# Nanobody variants against Aeropyrum pernix uracil phosphoribosyltransferase

The target is uracil phosphoribosyltransferase (upp) from Aeropyrum pernix, a pyrimidine salvage enzyme that converts uracil to UMP. The site consists mainly of β-strands and their adjoining loops, and the binder is a 128-residue nanobody (VHH).

Target sequence: MVAAVRVIGGETPLARYVLKVLRDRTTGFPEFRRYVRIAGSILAVYIAGELGWVEEEVETPLGAKAKELAPAGPVYLVGILGASLPMVEGFASMMPEARIALVAARRVEEPGRLKIEVYYSRLPRMFDGPAVVLDPMLATGKTVAEAVRLARDRGASKVVIGSIIASRQGVEYISSLYGDTPIYTLALDPELDENYFIVPGLGDAGDRALGVEP

Starting nanobody: EVQLVESGGGLVQPGGSLRLSCAASYRTFSEYSMSWVRQAPGKGLEWIGRITSGGSTDYNPSLKSLVTISRDNSKNTLYLQMNSLRAEDTATYYCARTWEWNEVYEGKTTAWEEYDHWGQGTTVTVSS

Predicted complex (target, then binder):
Amino acid sequence: MVAAVRVIGGETPLARYVLKVLRDRTTGFPEFRRYVRIAGSILAVYIAGELGWVEEEVETPLGAKAKELAPAGPVYLVGILGASLPMVEGFASMMPEARIALVAARRVEEPGRLKIEVYYSRLPRMFDGPAVVLDPMLATGKTVAEAVRLARDRGASKVVIGSIIASRQGVEYISSLYGDTPIYTLALDPELDENYFIVPGLGDAGDRALGVEP
Amino acid sequence: EVQLVESGGGLVQPGGSLRLSCAASYRTFSEYSMSWVRQAPGKGLEWIGRITSGGSTDYNPSLKSLVTISRDNSKNTLYLQMNSLRAEDTATYYCARTWEWNEVYEGKTTAWEEYDHWGQGTTVTVSS
């Protein structure tokens, strides 16, 4: 089974405009952070189709009835700490009742391979609703895979991944482990460099989003 | 939009029993965990127990033999059955919509609950 990948840059020019701003090396810290937040909001529009909804009737100020939709139950956003913070806020602004969970990971030095250690998490005891794992950069996919594992271990039957840029390698890695987990990303880039940065990418999303100059 | 209304409180003799109700007026009641919490006069909040969306319960060990939490999802109603009541059970009883969390740092887990909506409470007085 191969994970479904949806590349939002092919569906709306707004996603391509956001990518233009984020990829541009001259974009400074306040603007970069602002557009990471906007990317999160765009992801919410597209990822909403993976979440559960119920019809709900409302009365307008005119006294007329209309049937609209509301979330079917709890929704969880799982942020990969670092650059995901503005992205999570942008997503949550579109679904304000969503609860925010957090995962922090670091690269652990091992000769000849990349190993990821989750050293902090703040998660619901049980995911009794869908979980949206958010990481601006789906590079090797290893950190995102750990977040998916943690959500599934705590009962999540539906997990969706959102990123700003995913690498082909990262998508393939997730598919090998979690082929039933959809991936939504603004762009899908072809490769990683020797330091596991996505190319062409946007540089270091964490440094750029948090005000750290390279 | 979320409203929780407790009822069923009142005066009861020591040794008596009482069933409290919590009517929920929000969509998807069946999908959320719910808790009962009480506050004796002049005291802090005391957790009584929780029932998950799937019906699993967990109780304050000091109260476990005295209380039972149940829910009827078709009526959007949460219940607290209390038996063998004592003067020390005099309190205002609240229901609350519950979110359960774990924080893990360096292998150490801290657990807690958050309540995003509360009822106004119902008062139980146990007096002879």

All structures and effects described here come from computational prediction of the interface, not from measurement. Residues are numbered sequentially along each chain rather than by an antibody scheme. Each variant is built on and compared with the parent sequence, meaning the best design up to that point.

## Thr28→Met/Glu106→Leu

Combining Thr28→Met in CDR1 with Glu106→Leu in CDR3 gives a variant that scores about level with the starting design. Met28 lies against target Ala72 and Gly73, as the threonine does. Glu106 only grazes target Tyr119, whereas Leu106 forms a backbone hydrogen bond with it.

Elsewhere, binder Arg27 gains contact with target Pro71, while binder Tyr32 and Trp101 lose contact with target Gly73 and Ile100, respectively. These small shifts may offset one another, and neither substitution is kept.

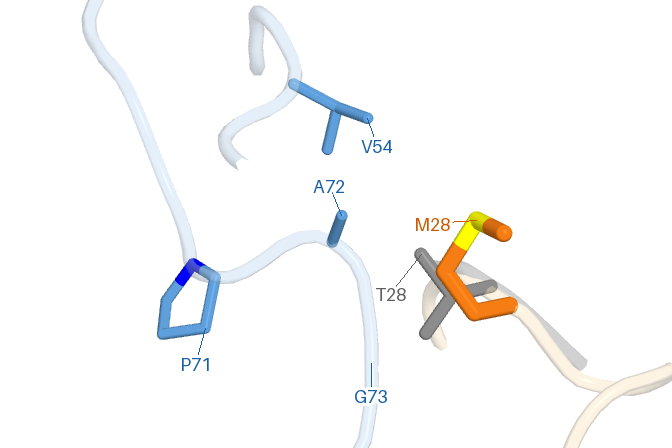
Thr28→Met beside target Val54, Pro71, Ala72 and Gly73, with the old side chain in gray, the new one in orange and target residues in blue. Each close-up shows one of several predicted models, with close polar atoms joined by dashes; the text goes by what most predictions agree on, which may be fewer bonds.

## Ser33→Arg/Val104→Thr

With Ser33→Arg in CDR1 and Val104→Thr in CDR3, the nanobody outperforms the parent sequence in silico by a wide margin. Ser33 has no consistent partner, but the long, positively charged arginine reaches target Asp128 and forms a salt bridge. Thr104 retains the valine's backbone hydrogen bond to target Ser121, with a hydroxyl in place of one methyl group.

Two more salt bridges appear, from binder Glu106 to target Arg106 and from binder Glu114 to target Arg99, although Glu106 also approaches the like-charged target Glu117. The added charge pairing is a plausible source of the gain, but neither substitution can be credited alone. Both are carried forward.

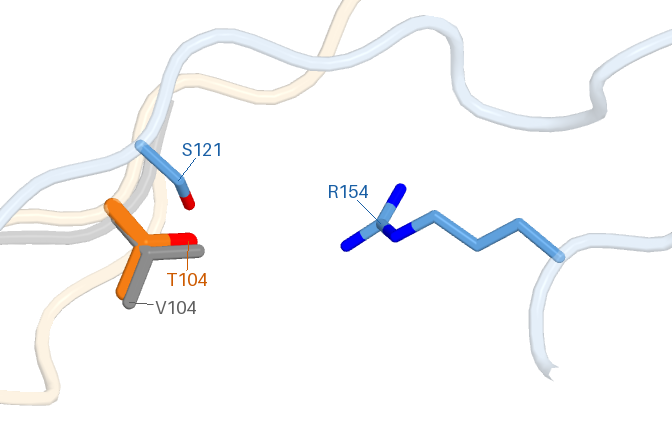
Val104→Thr with target Ser121 and Arg154.

## Thr104→Ser

Thr104→Ser leaves the design roughly on a par with the parent sequence. Serine keeps both the hydroxyl and the main-chain bond to target Ser121, which suggests that the threonine's methyl group contributes little. A new salt bridge between binder Glu113 and target Arg125 brings no evident advantage, and Thr104 stays.

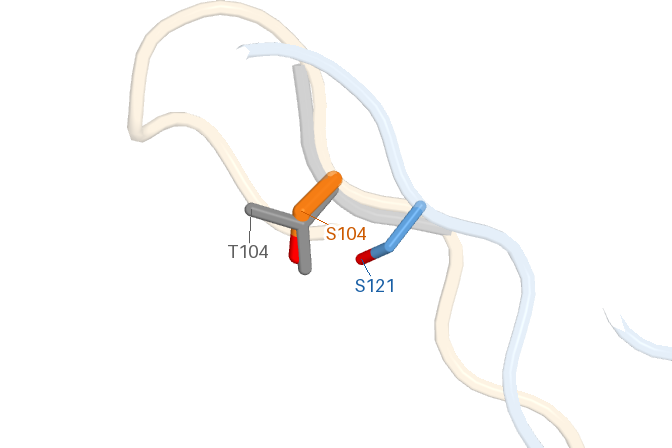
Thr104→Ser next to target Ser121.

## Thr104→Val/Asp116→Glu

The CDR3 pair Thr104→Val/Asp116→Glu scores far below the parent sequence and is dropped. Before the change, Thr104 bonds to the backbone of target Ser121 and Asp116 forms a salt bridge with target Arg99. Afterwards, the nanobody cannot be placed reliably on the target. One substitution removes a hydroxyl and the other lengthens an acidic side chain, and this variant cannot separate their effects.

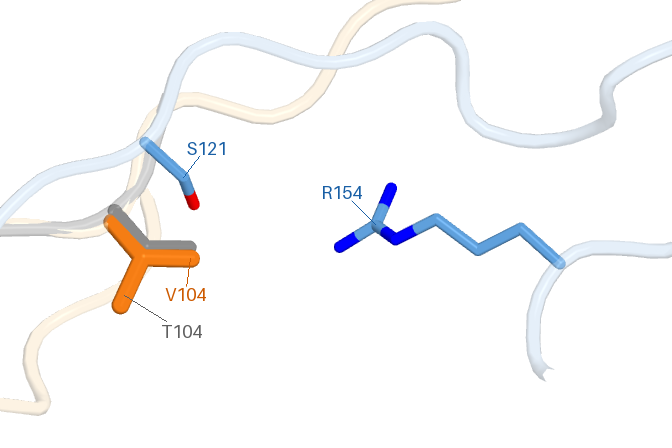
Thr104→Val with target Ser121 and Arg154.

## Thr104→Asn

On its own, Thr104→Asn underperforms heavily in silico. The modelled complex is too uncertain to show whether the backbone bond to target Ser121 survives. Since serine is tolerated and asparagine is also polar, polarity alone seems insufficient. The larger amide, or asparagine's different backbone preferences, may suit this pairing with a target strand poorly. Threonine is retained.

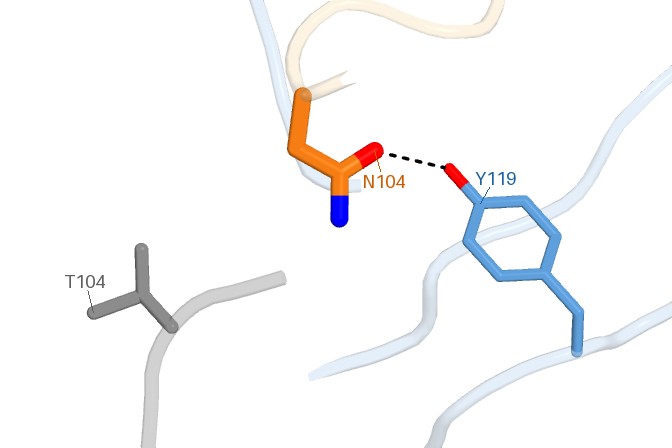
Thr104→Asn with target Tyr119, the old binder superimposed on the new pose.

## Trp99→Tyr

The CDR3 substitution Trp99→Tyr makes little difference to the ranking. Tyrosine rests on the same target residues as tryptophan: Pro74, Tyr76 and Arg99. A smaller aromatic ring therefore appears able to cover this patch. Nearby contacts shift a little, with binder Arg27 gaining some packing and binder Glu31 and Asn102 losing some. The parent sequence keeps Trp99.

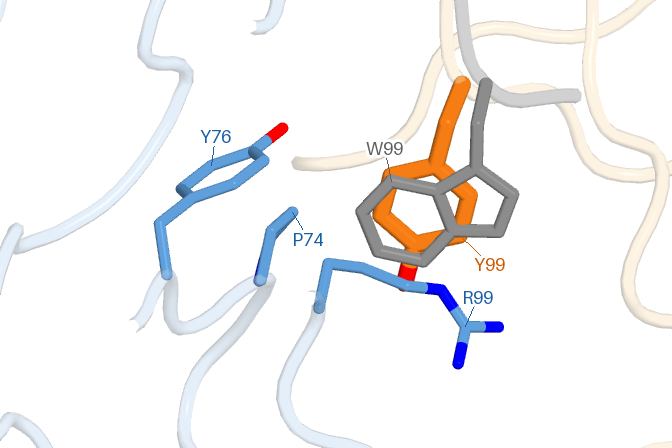
Trp99→Tyr against target Pro74, Tyr76 and Arg99.

## Arg33→Gly/Thr104→Val

A variant carrying Arg33→Gly/Thr104→Val scores far below the parent sequence. Glycine has no side chain to replace the arginine's salt bridge with target Asp128, and valine removes the hydroxyl from the residue paired with target Ser121. No dependable binding arrangement emerges. The result supports the value of Arg33 and Thr104 together without showing how much each contributes, and both remain.

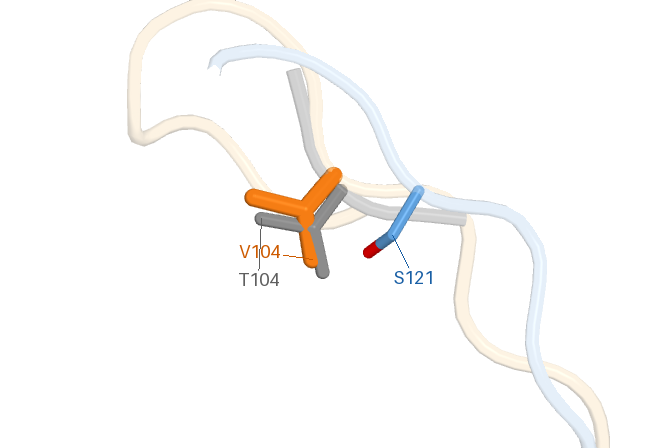
Thr104→Val beside target Ser121.

## Arg27→Tyr

Arg27→Tyr, in CDR1, scores slightly above the parent sequence. The arginine leans on target Glu56, while the tyrosine makes no persistent contact with the target. The one contact gained is in CDR3, where binder Asp116 now packs against its salt-bridge partner, target Arg99. The local contacts do not explain this small improvement. Tyr27 is carried forward.

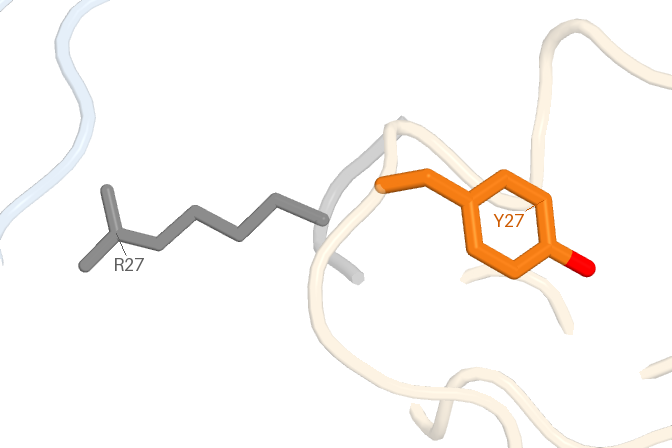
Arg27→Tyr with the old binder overlaid on the new pose and no target residue near enough to draw.

## Trp101→Gln

Trp101→Gln in CDR3 greatly underperforms the parent sequence in silico. The tryptophan spans target Arg99, Ile100 and Ala101 on one strand and Arg122, Leu123 and Pro124 on another. With glutamine, the nanobody's position becomes uncertain. A flexible polar amide probably cannot replace a broad ring lying against nonpolar groups and arginine side chains, and the substitution is not kept.

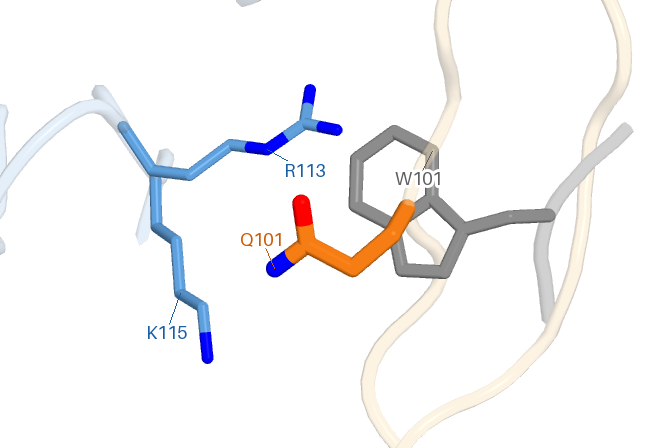
Trp101→Gln with target Arg113 and Lys115, the old binder superimposed on the new pose.

## Asp116→Glu

Tested alone, Asp116→Glu scores far below the parent sequence. Aspartate both touches target Arg99 and forms a salt bridge with it, whereas the glutamate variant yields no trustworthy complex. The charge is unchanged, so the extra methylene may upset the geometry of the bridge or the base of CDR3.

This substitution could also account for the earlier Thr104→Val/Asp116→Glu result, which leaves the effect of valine itself unresolved. Asp116 stays.

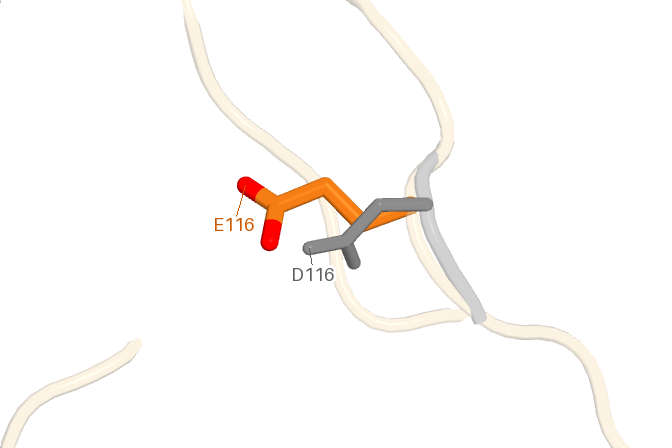
Asp116→Glu with the old binder overlaid on the new pose and no target residue within drawing range.

## Trp101→Met

The Trp101→Met variant underperforms in silico by a large margin. The tryptophan's packing across two target strands gives way to a model too uncertain for contacts to be assigned. Methionine is nonpolar but narrow and flexible, so hydrophobicity without the indole's size and flat shape appears inadequate. The parent sequence is unchanged.

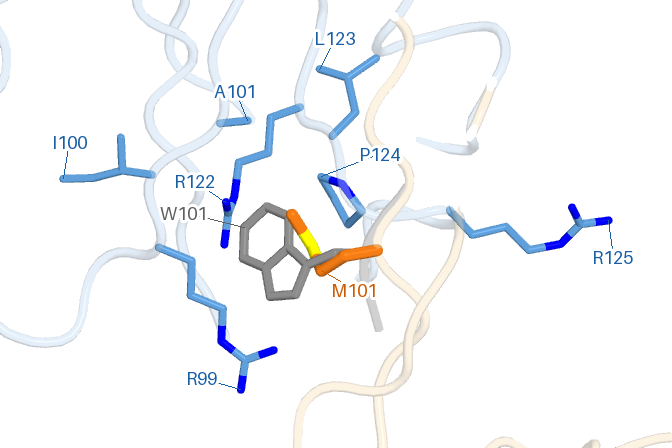
Trp101→Met with target Arg99 to Ala101 and Arg122 to Arg125.

## Glu31→Gly

With Glu31→Gly in CDR1, the design outperforms the parent sequence in silico. Glutamate sits against target Gly73, whereas glycine only brushes the target's Ala72–Pro74 loop. Nearby, binder Thr28 gains a hydrogen bond to the backbone of target Pro71. Removing the side chain, or adding glycine's backbone freedom, may let CDR1 settle more comfortably against this loop. Gly31 joins the parent sequence.

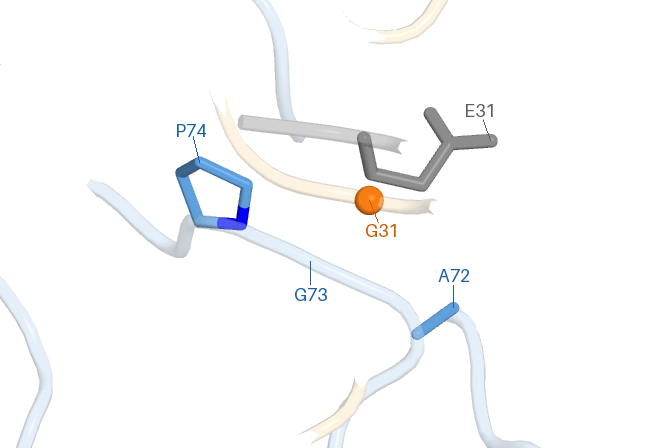
Glu31→Gly beside target Ala72, Gly73 and Pro74.

## Trp101→Asp

Trp101→Asp scores below the parent sequence. In this background, tryptophan contacts target Tyr76, Arg99, Ala101, Leu123 and Pro124. Aspartate exchanges that packing for salt bridges with target Arg99 and Arg122, while neighbouring binder Asn102 loses its hydrogen bond and packing with target Arg154. Complementary charge apparently does not make up for these losses, and the variant is set aside.

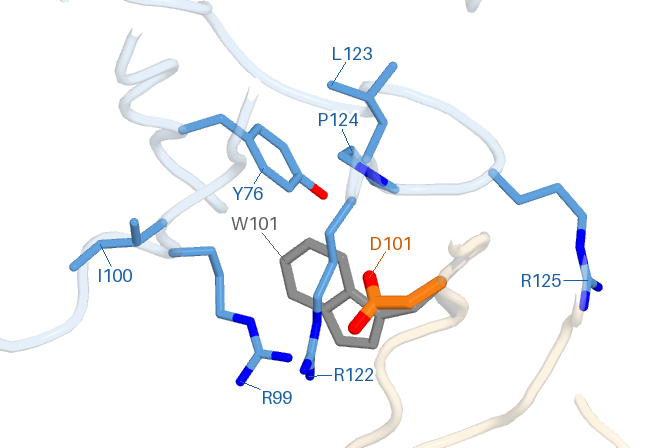
Trp101→Asp among target Tyr76, Arg99, Ile100 and Arg122 to Arg125.

## Trp101→Thr

The substitution Trp101→Thr underperforms in silico. Threonine touches only target Arg122, in place of the tryptophan's broad footprint, and binder Trp99 loses contact with target Pro74 and Tyr76. A new salt bridge from binder Glu103 to target Arg122 does not rescue the variant, so Trp101 stays.

All the replacements at this position are consistent with a need for a large, flat side chain. Aspartate and threonine cost less than glutamine and methionine, but they are made on a different parent sequence, so the sizes are not directly comparable.

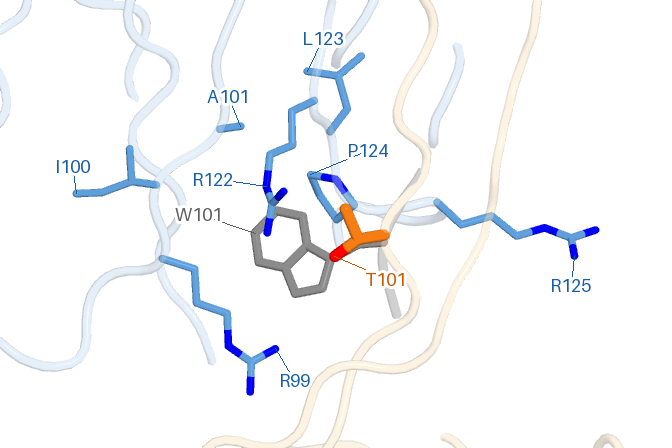
Trp101→Thr with target Arg99 to Ala101 and Arg122 to Arg125.

## Arg27→Tyr/Glu31→Gly/Ser33→Arg/Val104→Thr

The best design overall carries these four substitutions and scores far above the starting nanobody. Its interface is predicted with moderate confidence.

Final sequence: EVQLVESGGGLVQPGGSLRLSCAASYYTFSGYRMSWVRQAPGKGLEWIGRITSGGSTDYNPSLKSLVTISRDNSKNTLYLQMNSLRAEDTATYYCARTWEWNETYEGKTTAWEEYDHWGQGTTVTVSS

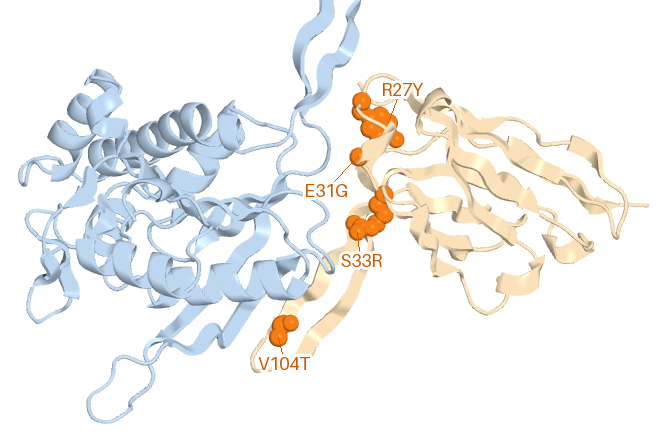
The whole final complex, with the target in pale blue, the binder in pale orange and the side chains that differ from the start as orange spheres.

## What the predictions favor

The predictions favor a CDR3 that runs along the target from Tyr119 to Arg125, with backbone hydrogen bonds from binder residues 100, 102, 104 and 106. Tryptophan at binder position 101 is preferred over every alternative tried, while position 99 accepts either tryptophan or tyrosine. Position 104 does well with a small hydroxyl-bearing side chain, threonine or serine.

Around this core, the modelled interface pairs opposite charges. Binder Glu100 and Glu113 meet target Arg125, binder Glu106 meets target Arg106, and binder Glu114 and Asp116 meet target Arg99. In CDR1, Arg33 reaches target Asp128, although its benefit is seen only together with Thr104. Glycine is favored at binder position 31, and tyrosine slightly so at 27.

The changes to avoid in the binder are a smaller, non-aromatic residue at 101, asparagine at 104 and glutamate at 116. Matching hydrophobicity, polarity or charge at these positions is not enough to preserve predicted binding, and side-chain size and shape appear to matter as well.